Engineer: The target is the addiction module antidote protein, HigA family, from Rubritalea profundi: MSNTQQNKMKTIPRINPAVQLLKDELKHRIISQTKLAAECSVSKGMISDIVHDRKRISVEMALKLEAFLGIRANIWLEAQLNYEIHQARQCLKSA

The starting antibody Fv, with its heavy chain (HC) and light chain (LC) each numbered sequentially: VH: QVQLVQSGAEVKKPGASVKVSCKASGYTFTSYFISWVRQAPGQGLEWMGVINSLFSIKYAQKLQGRVTMTTDTSTSTAYMELRSLRSDDTAVYYCARGPGMSMAVWGQGTTVTVSS VL: DIQMTQSPSSLSASVGDRVTITCRASEDVEAFLSWYQQKPGKAPKLLIYAASKLQTGVPSRFSGSGSGTDFTLTISSLQPEDFATYYCQQSYNPSTFGQGTKLEIK

Co-folded model of the target and the binder:
């Protein structure tokens, strides 16, 4: 068994990977947070909170991202879920 | 700039294995899938599988049991190993990166020749 | 596996022509379909993703349409650099390519 297979989710990203994916895609596509908010029919504040890792991506938001960016909703949600589980496990180990 | 740089050409005998590397740069490696695609001479594209360290690995059914895809997040490198090589495995092997399961960025390709 | 069938297998056309290539899935793939262009000796290039979304840097003469099982790539006014082989790819479960459509100069 390789170190890569043993290290799945062992090295926790510093921020929610779904947030990092969103930031990378907005940068690559040259899309402002204002434009994203408009296209998703949400407030600029909502987008800002997501981008700064203050709010999680909901199922509804993931479907809006799928519709606008063409990235399947399960990709957003699975990356976030895996991160949240790993963060929670780390907190339990420290307790 | 986003880049995928693959290892060099390989010549193998039937029954051997080959392991192709794909080093990624210019993006957050764990945010994207790496897909592997091959193309035999004069033939179309054949999807082989996909891996990401945060998601499950999926292989083409035809290759299940002969292929292993791995990643090393510390070096931002993906690997594809194909075992029990046959002459019809002669192809150019590509890695490609999403978003998701689409393939917006491609490596330069790695020629693998399987000959007796 | 979901099978992807492209039509036609090959096509001859002139510069300025409108060209349509179709792709049919054996099962409903929603909108999870991409189109690629490949020139000899080169890696494929993504043109269209999510059935109809144009990839950054791709000329607007390329467009995609369809959902479910029937999809179309359209080149509105063919240019000399568009002579290539085109592939569709479903990414609904897990992923498969069509067999390709070779577009040649008439």
């Amino acid at each position: 068994m390789s170190n890569t297979q043993q290290n799945k989710m062992k090295t926790i990203p510093r921020i929610n990977p779904a947030v990092q994916l969103l930031k990378d895609e907005l940068k690559h596509r040259i899309i402002s947070q204002t434009k994203l908010a408009a296209e998703c029919s949400v407030s600029k504040g909502m987008i800002s909170d997501i981008v700064h890792d203050r709010k999680r991506i909901s199922v509804e938001m993931a479907l809006k991202l799928e519709a606008f960016l063409g990235i399947r909703a399960n990709i957003w949600l699975e990356a976030q879920l895996n991160y949240e589980i790993h963060q929670a496990r780390q907190c339990l180990k420290s307790a | 700039q986003v880049q995928l740089v693959q290892s060099g050409a390989e010549v193998k005998k039937p029954g051997a294995s080959v392991k192709v590397s794909c080093k990624a740069s210019g993006y957050t490696f764990t945010s994207y899938f790496i897909s592997w695609v091959r193309q035999a001479p004069g033939q179309g594209l054949e999807w082989m599988g996909v891996i990401n360290s945060l998601f499950s690995i999926k292989y083409a059914q035809k290759l299940q049991g002969r292929v292993t895809m791995t990643t090393d997040t510390s070096t931002s490198t993906a690997y594809m190993e194909l075992r029990s090589l046959r002459s019809d495995d002669t192809a150019v092997y590509y890695c490609a990166r999403g978003p998701g399961m689409s393939m917006a960025v491609w490596g330069q390709g790695t020629t693998v020749t399987v000959s007796s | 596996d979901i099978q992807m069938t492209q039509s036609p297998s090959s096509l001859s056309a002139s510069v300025g022509d409108r060209v349509t290539i179709t792709c049919r899935a054996s099962e409903d793939v929603e909108a999870f379909l991409s189109w690629y262009q490949q020139k000899p000796g080169k890696a494929p290039k993504l043109l269209i993703y999510a059935a109809s979304k144009l990839q950054t840097g791709v000329p607007s003469r390329f467009s995609g349409s369809g959902s479910g099982t029937d999809f179309t790539l359209t080149i509105s006014s063919l240019q000399p650099e568009d002579f290539a082989t085109y592939y569709c790819q479903q990414s609904y479960n897990p992923s498969t390519f069509g067999q390709g459509t070779k577009l040649e100069i008439k």

Analyst: All structures and mutation effects here are inferred from computer predictions rather than measured.

Engineer: Could HC S53T weaken the interaction with the target?

Analyst: Unlikely; predicted binding stays similar. HC Ser53, in CDR-H2, only grazes the target's Lys8, and threonine makes no lasting contact, so little seems to be at stake. The starting design remains the current lead.

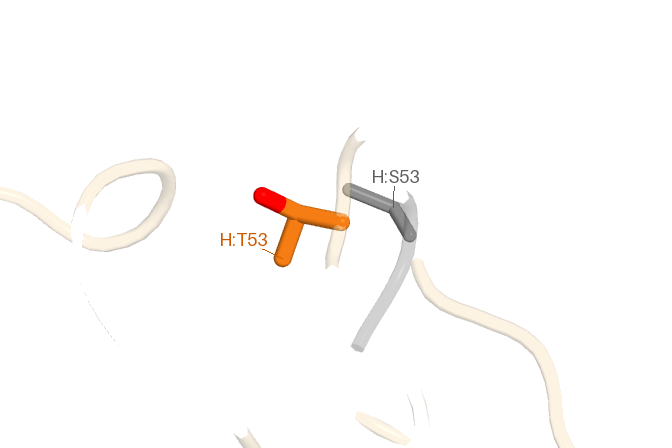
HC S53T, with no target residue near enough to draw; close-ups show old side chains in gray, new ones in orange and target residues in blue. Throughout, dashed lines are the polar contacts of just the one model drawn; only those that persist from model to model count as bonds in the text.

Engineer: If the current lead acquires HC I57V + LC Y49R, which way would binding move?

Analyst: Downward, most likely. HC Ile57 has no regular contact, but the framework residue LC Tyr49 lies against the target's Arg29 and Gly70 and hydrogen-bonds to Arg29. The variant has no reliable modelled placement. Repulsion between the two arginines is plausible, though neither mutation is tested alone.

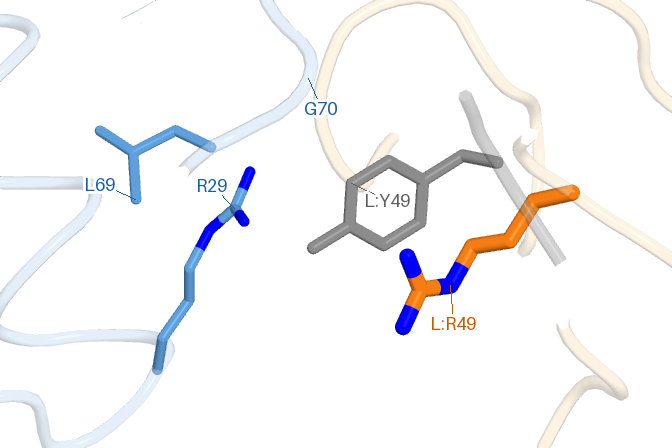
LC Y49R with target Arg29, Leu69 and Gly70.

Engineer: Would it bind better or worse after HC S53N + LC Y49R?

Analyst: Far worse, by prediction, and again its placement is uncertain. Both losing variants put arginine at LC 49, which adds to the suspicion that positive charge is unwelcome beside the target's Arg29. HC Asn53 may contribute too.

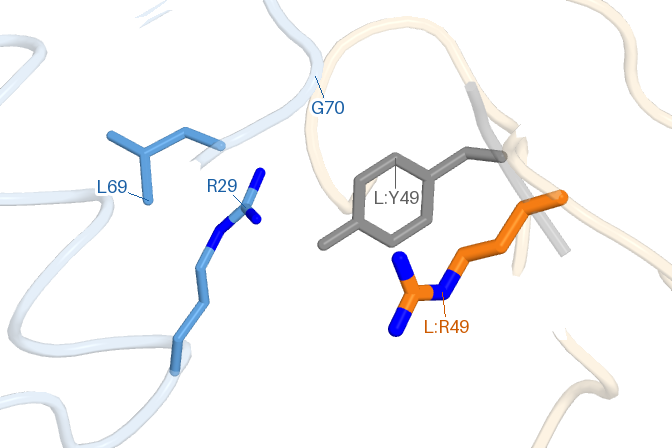
LC Y49R beside target Arg29, Leu69 and Gly70.

Engineer: Does LC K53F leave binding unchanged?

Analyst: No, predicted binding drops sharply. LC Lys53, in CDR-L2, lies along the target's Phe68, Leu69 and Gly70 and hydrogen-bonds to the backbone of Ala67 and Phe68. Exposed carbonyls at a helix end suit a positive amine, which phenylalanine lacks. That is an inference, since the variant settles into no trustworthy pose.

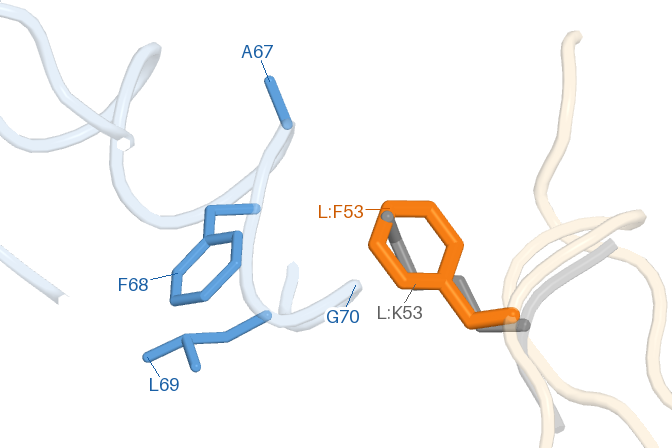
LC K53F with target Ala67, Phe68, Leu69 and Gly70.

Engineer: Is binding gained or reduced with LC Y49F?

Analyst: Gained, in the prediction, so this becomes the current lead. Removing the hydroxyl gives up the hydrogen bond to the target's Arg29, but the ring still rests on Arg29 and Gly70, and LC Ala50 now meets Gly70 too. The ring appears to matter more than the bond.

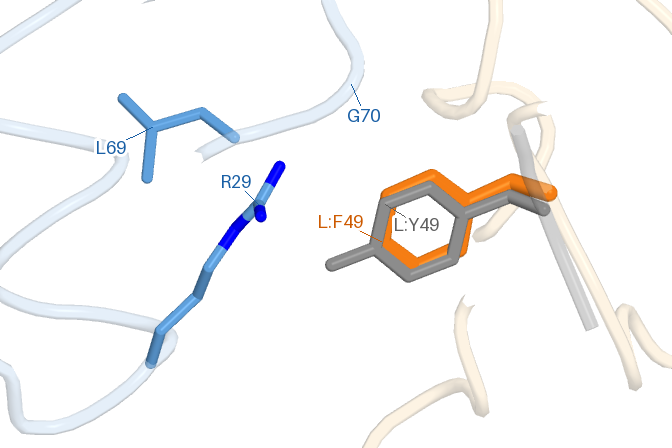
LC Y49F with target Arg29, Leu69 and Gly70.

Engineer: Would the HC G100P variant outcompete the current lead?

Analyst: No, it would plausibly lose. HC Gly100, in CDR-H3, just brushes the target's Ile75, while proline presses on Ile71 and Ile75. However, HC Thr28 loses a backbone hydrogen bond to the target's Asp24. Proline's rigidity may cost more than its packing earns.

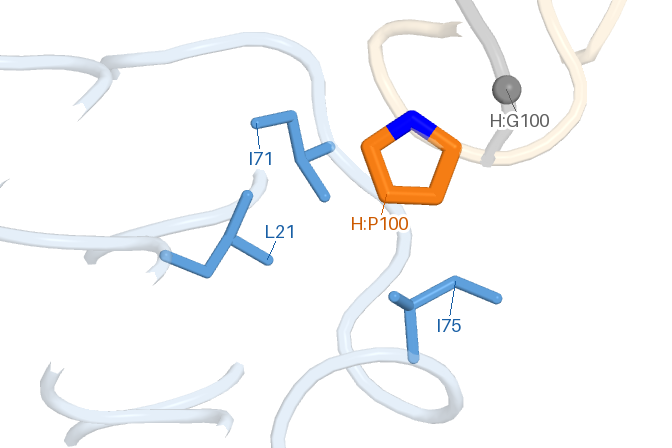
HC G100P, with the old binder laid onto the new pose, and target Leu21, Ile71 and Ile75.

Engineer: Could HC S31N weaken the interaction?

Analyst: Yes, it likely does. HC Ser31, in CDR-H1, sits against the target's Leu21. Asparagine keeps that contact, reaches Gln20 and hydrogen-bonds to Asp24, but HC Thr28 loses its bond to Gln20 and its backbone bond to Asp24. The larger side chain seems to compete with its neighbour.

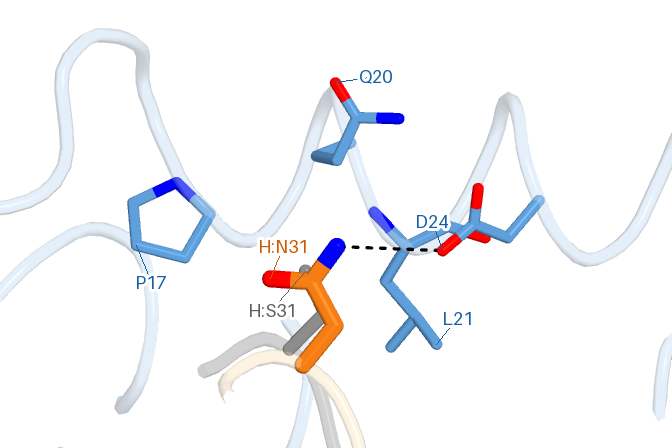
HC S31N with target Pro17, Gln20, Leu21 and Asp24.

Engineer: Suppose the current lead acquires HC G100D. Where would binding go?

Analyst: Upward, most likely, and the mutation is kept. Where glycine skims only the target's Ile75, aspartate lightly touches Gly70, Ile71, Arg72 and Ile75, and LC Ser91 gains a backbone hydrogen bond to Arg72. Negative charge near that arginine may outweigh the losses, which include two hydrogen bonds from HC Thr28 and the contact of LC Phe49 with Gly70.

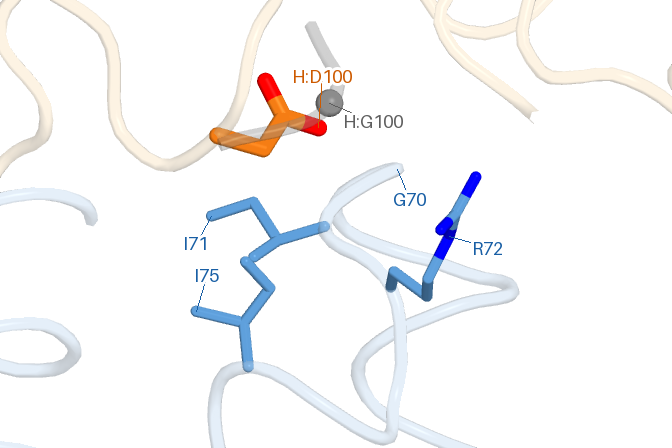
HC G100D with target Gly70, Ile71, Arg72 and Ile75.

Engineer: Better or worse after HC Y27N + HC S102M?

Analyst: Better, as modelled, and both are carried forward. HC 27 has no stable contact before or after, and methionine at HC 102 adds only a faint touch on the target's Gly70. HC Asp100 now nestles against Ile71 and Arg72 and hydrogen-bonds to the Arg72 backbone, though LC Tyr92 loses its bond to Arg72. The benefit may be indirect, through the seating of CDR-H3.

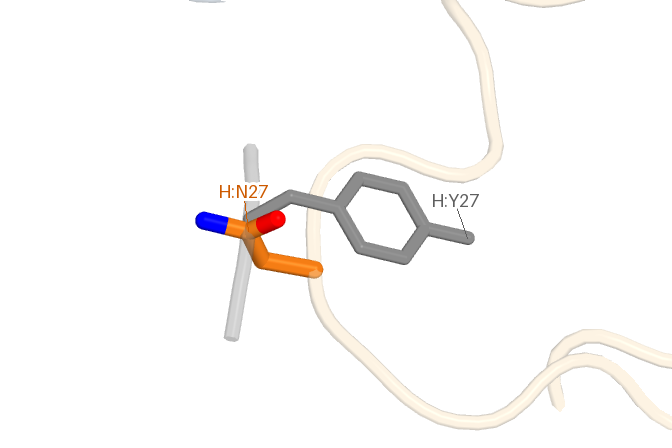
HC Y27N, with no target residue near enough to draw.

Engineer: Does binding stay the same with HC P99N?

Analyst: No, it is predicted to fall steeply. HC Pro99 fits against the target's Glu25 and Ile71. Asparagine instead hydrogen-bonds to the Gly70 backbone, and the binder shifts, pulling HC Tyr32 off Leu21 and Asp24. Proline probably supplies both a nonpolar surface and the right loop shape.

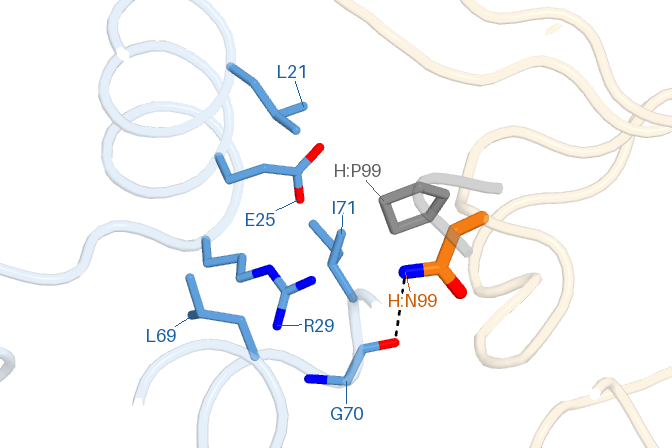
HC P99N with target Leu21, Glu25, Arg29, Leu69, Gly70 and Ile71.

Engineer: Is binding gained or reduced with HC S31G + HC S56P?

Analyst: Gained, computationally, giving a new current lead. Glycine gives up serine's contact with the target's Leu21, HC 56 stays clear of the target, and HC Leu54 loses its backbone hydrogen bond to Asn82. The contacts don't explain the gain; either mutation might favor a useful loop shape.

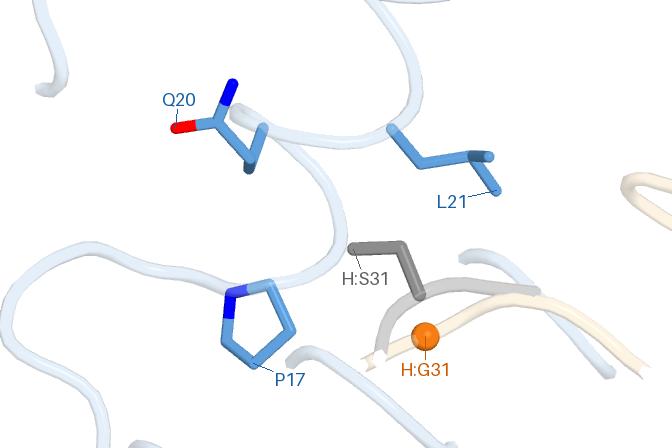
HC S31G with target Pro17, Gln20 and Leu21.

Engineer: Would HC T28D + HC P99T outcompete the current lead?

Analyst: No, it is expected to lose badly. HC Asp28 trades threonine's hydrogen bond to the target's Asp24 for a salt bridge with Lys27. HC Thr99 keeps proline's contact with Ile71 and bonds to the Gly70 backbone, but leaves Glu25. The binder moves, separating HC Tyr32 from Glu25 and HC Phe33 from Ile75. This echoes the earlier proline replacement, although aspartate near Asp24 could also hurt.

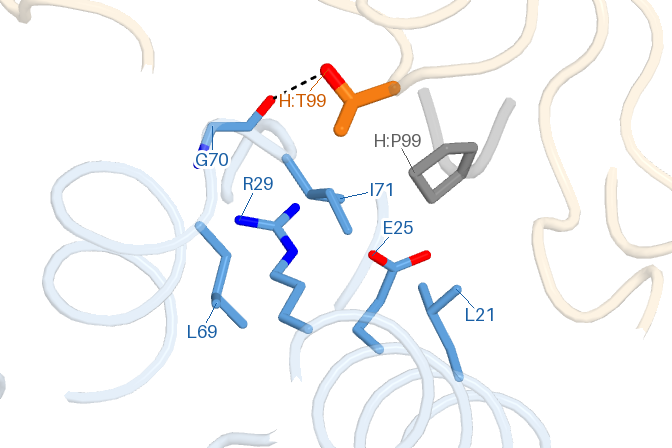
HC P99T with target Leu21, Glu25, Arg29, Leu69, Gly70 and Ile71.

Engineer: Could HC F33V + HC F55I weaken the interaction?

Analyst: Yes, likely by a lot. Both phenylalanines cover the target's Ile75, and HC Phe55 extends over Glu78 and Ala79. Valine falls out of contact, isoleucine hardly reaches Ile75 and Glu78, and the pose changes. Smaller branched side chains seem unable to cover this helix face, though their separate effects are unknown.

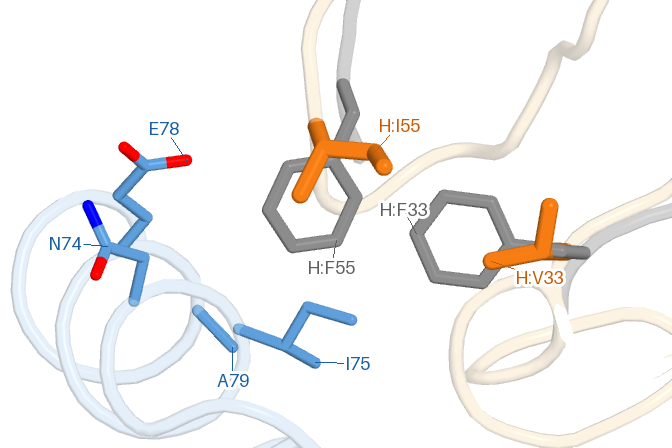
HC F33V + HC F55I with target Asn74, Ile75, Glu78 and Ala79.

Engineer: If the current lead takes on HC N27Y + LC P94N, which way does binding move?

Analyst: Probably nowhere, so the current lead stands. HC Asn27 only grazes the target's His28, the restored tyrosine holds no contact, and LC 94 has none either way. This hints that HC S102M matters more than HC Y27N in the earlier gain, but the accompanying mutations leave that open.

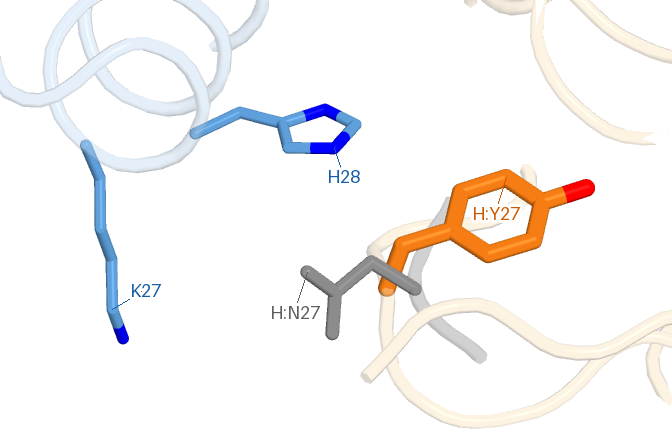
HC N27Y with target Lys27 and His28.

Engineer: Would it bind better or worse after HC F55L + LC T56S?

Analyst: Worse, the prediction suggests. Leucine retains phenylalanine's contact with the target's Glu78 but loses Ile75 and Ala79, while HC Leu54 regains its bond to Asn82. LC 56 makes no consistent contact with either side chain, so the missing ring is the likelier cause.

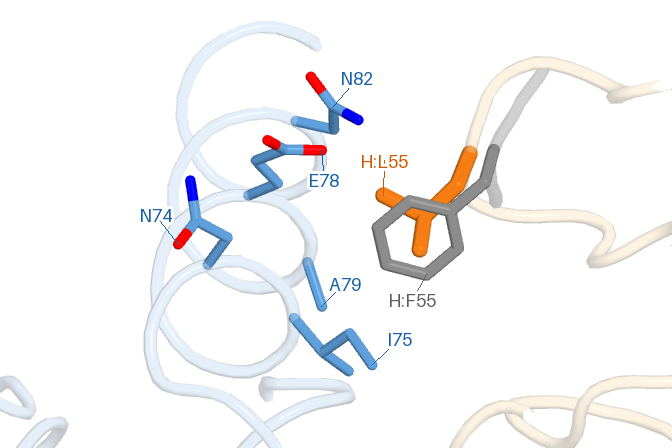
HC F55L with target Asn74, Ile75, Glu78, Ala79 and Asn82.

Engineer: Does HC D100N + LC F49Y leave binding unchanged?

Analyst: No, predicted binding goes far down. In the current lead, HC Asp100 forms a salt bridge with the target's Arg72, bonds to its backbone and packs against Ile71, Arg72 and Ile75. Neutral asparagine replaces all that with a bond to the Gly70 backbone, and the binder shifts. LC Tyr49 restores the bond to Arg29, but it already fares worse than phenylalanine in the single comparison, so both mutations may contribute.

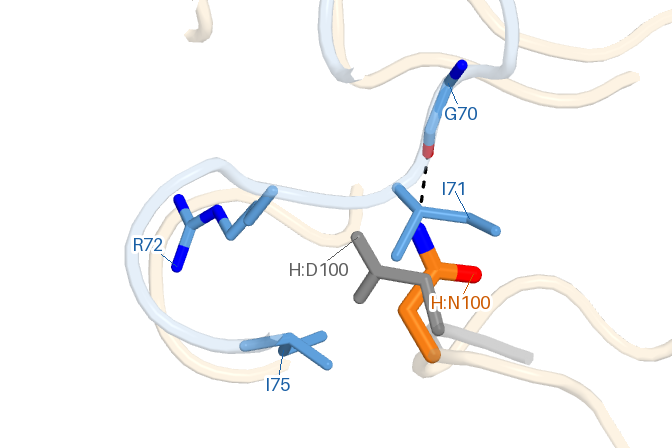
HC D100N with target Gly70, Ile71, Arg72 and Ile75.

Engineer: Which design is best overall?

Analyst: The one carrying HC Y27N + HC S31G + HC S56P + HC G100D + HC S102M + LC Y49F. Its predicted binding is far better than the start's, with a confidently modelled interface: VH: QVQLVQSGAEVKKPGASVKVSCKASGNTFTGYFISWVRQAPGQGLEWMGVINSLFPIKYAQKLQGRVTMTTDTSTSTAYMELRSLRSDDTAVYYCARGPDMMMAVWGQGTTVTVSS VL: DIQMTQSPSSLSASVGDRVTITCRASEDVEAFLSWYQQKPGKAPKLLIFAASKLQTGVPSRFSGSGSGTDFTLTISSLQPEDFATYYCQQSYNPSTFGQGTKLEIK

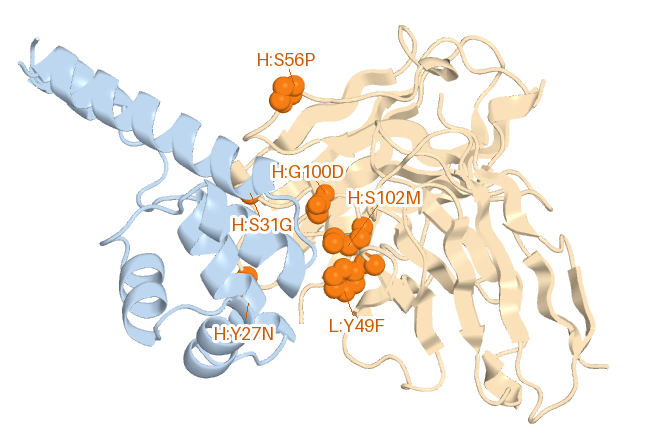
The final complex, target in pale blue and binder in pale orange, with side chains that differ from the start as orange spheres.

Engineer: What does this target want from a binder?

Analyst: Around the target's Gly70 to Arg72 loop, the predictions favor proline at HC 99 against Ile71 and aspartate at HC 100 paired with Arg72, which LC Phe32 and LC Ser91 also engage. They favor phenylalanine at LC 49 against Arg29 and Gly70, and lysine at LC 53 for the backbone of Ala67 and Phe68. On the helices, they favor aromatic rings at HC 33 and HC 55 over Ile75, and a small residue at HC 31. HC Tyr32 lies across Leu21, Asp24 and Glu25, and HC Thr28 bonds to Asp24.

The predictions argue against positive charge beside Arg29, removing the LC 53 amine, shrinking the rings over Ile75, and polar replacements for HC Pro99. A new hydrogen bond or salt bridge is no guarantee of better predicted binding, especially when it comes with a shift that undoes existing contacts.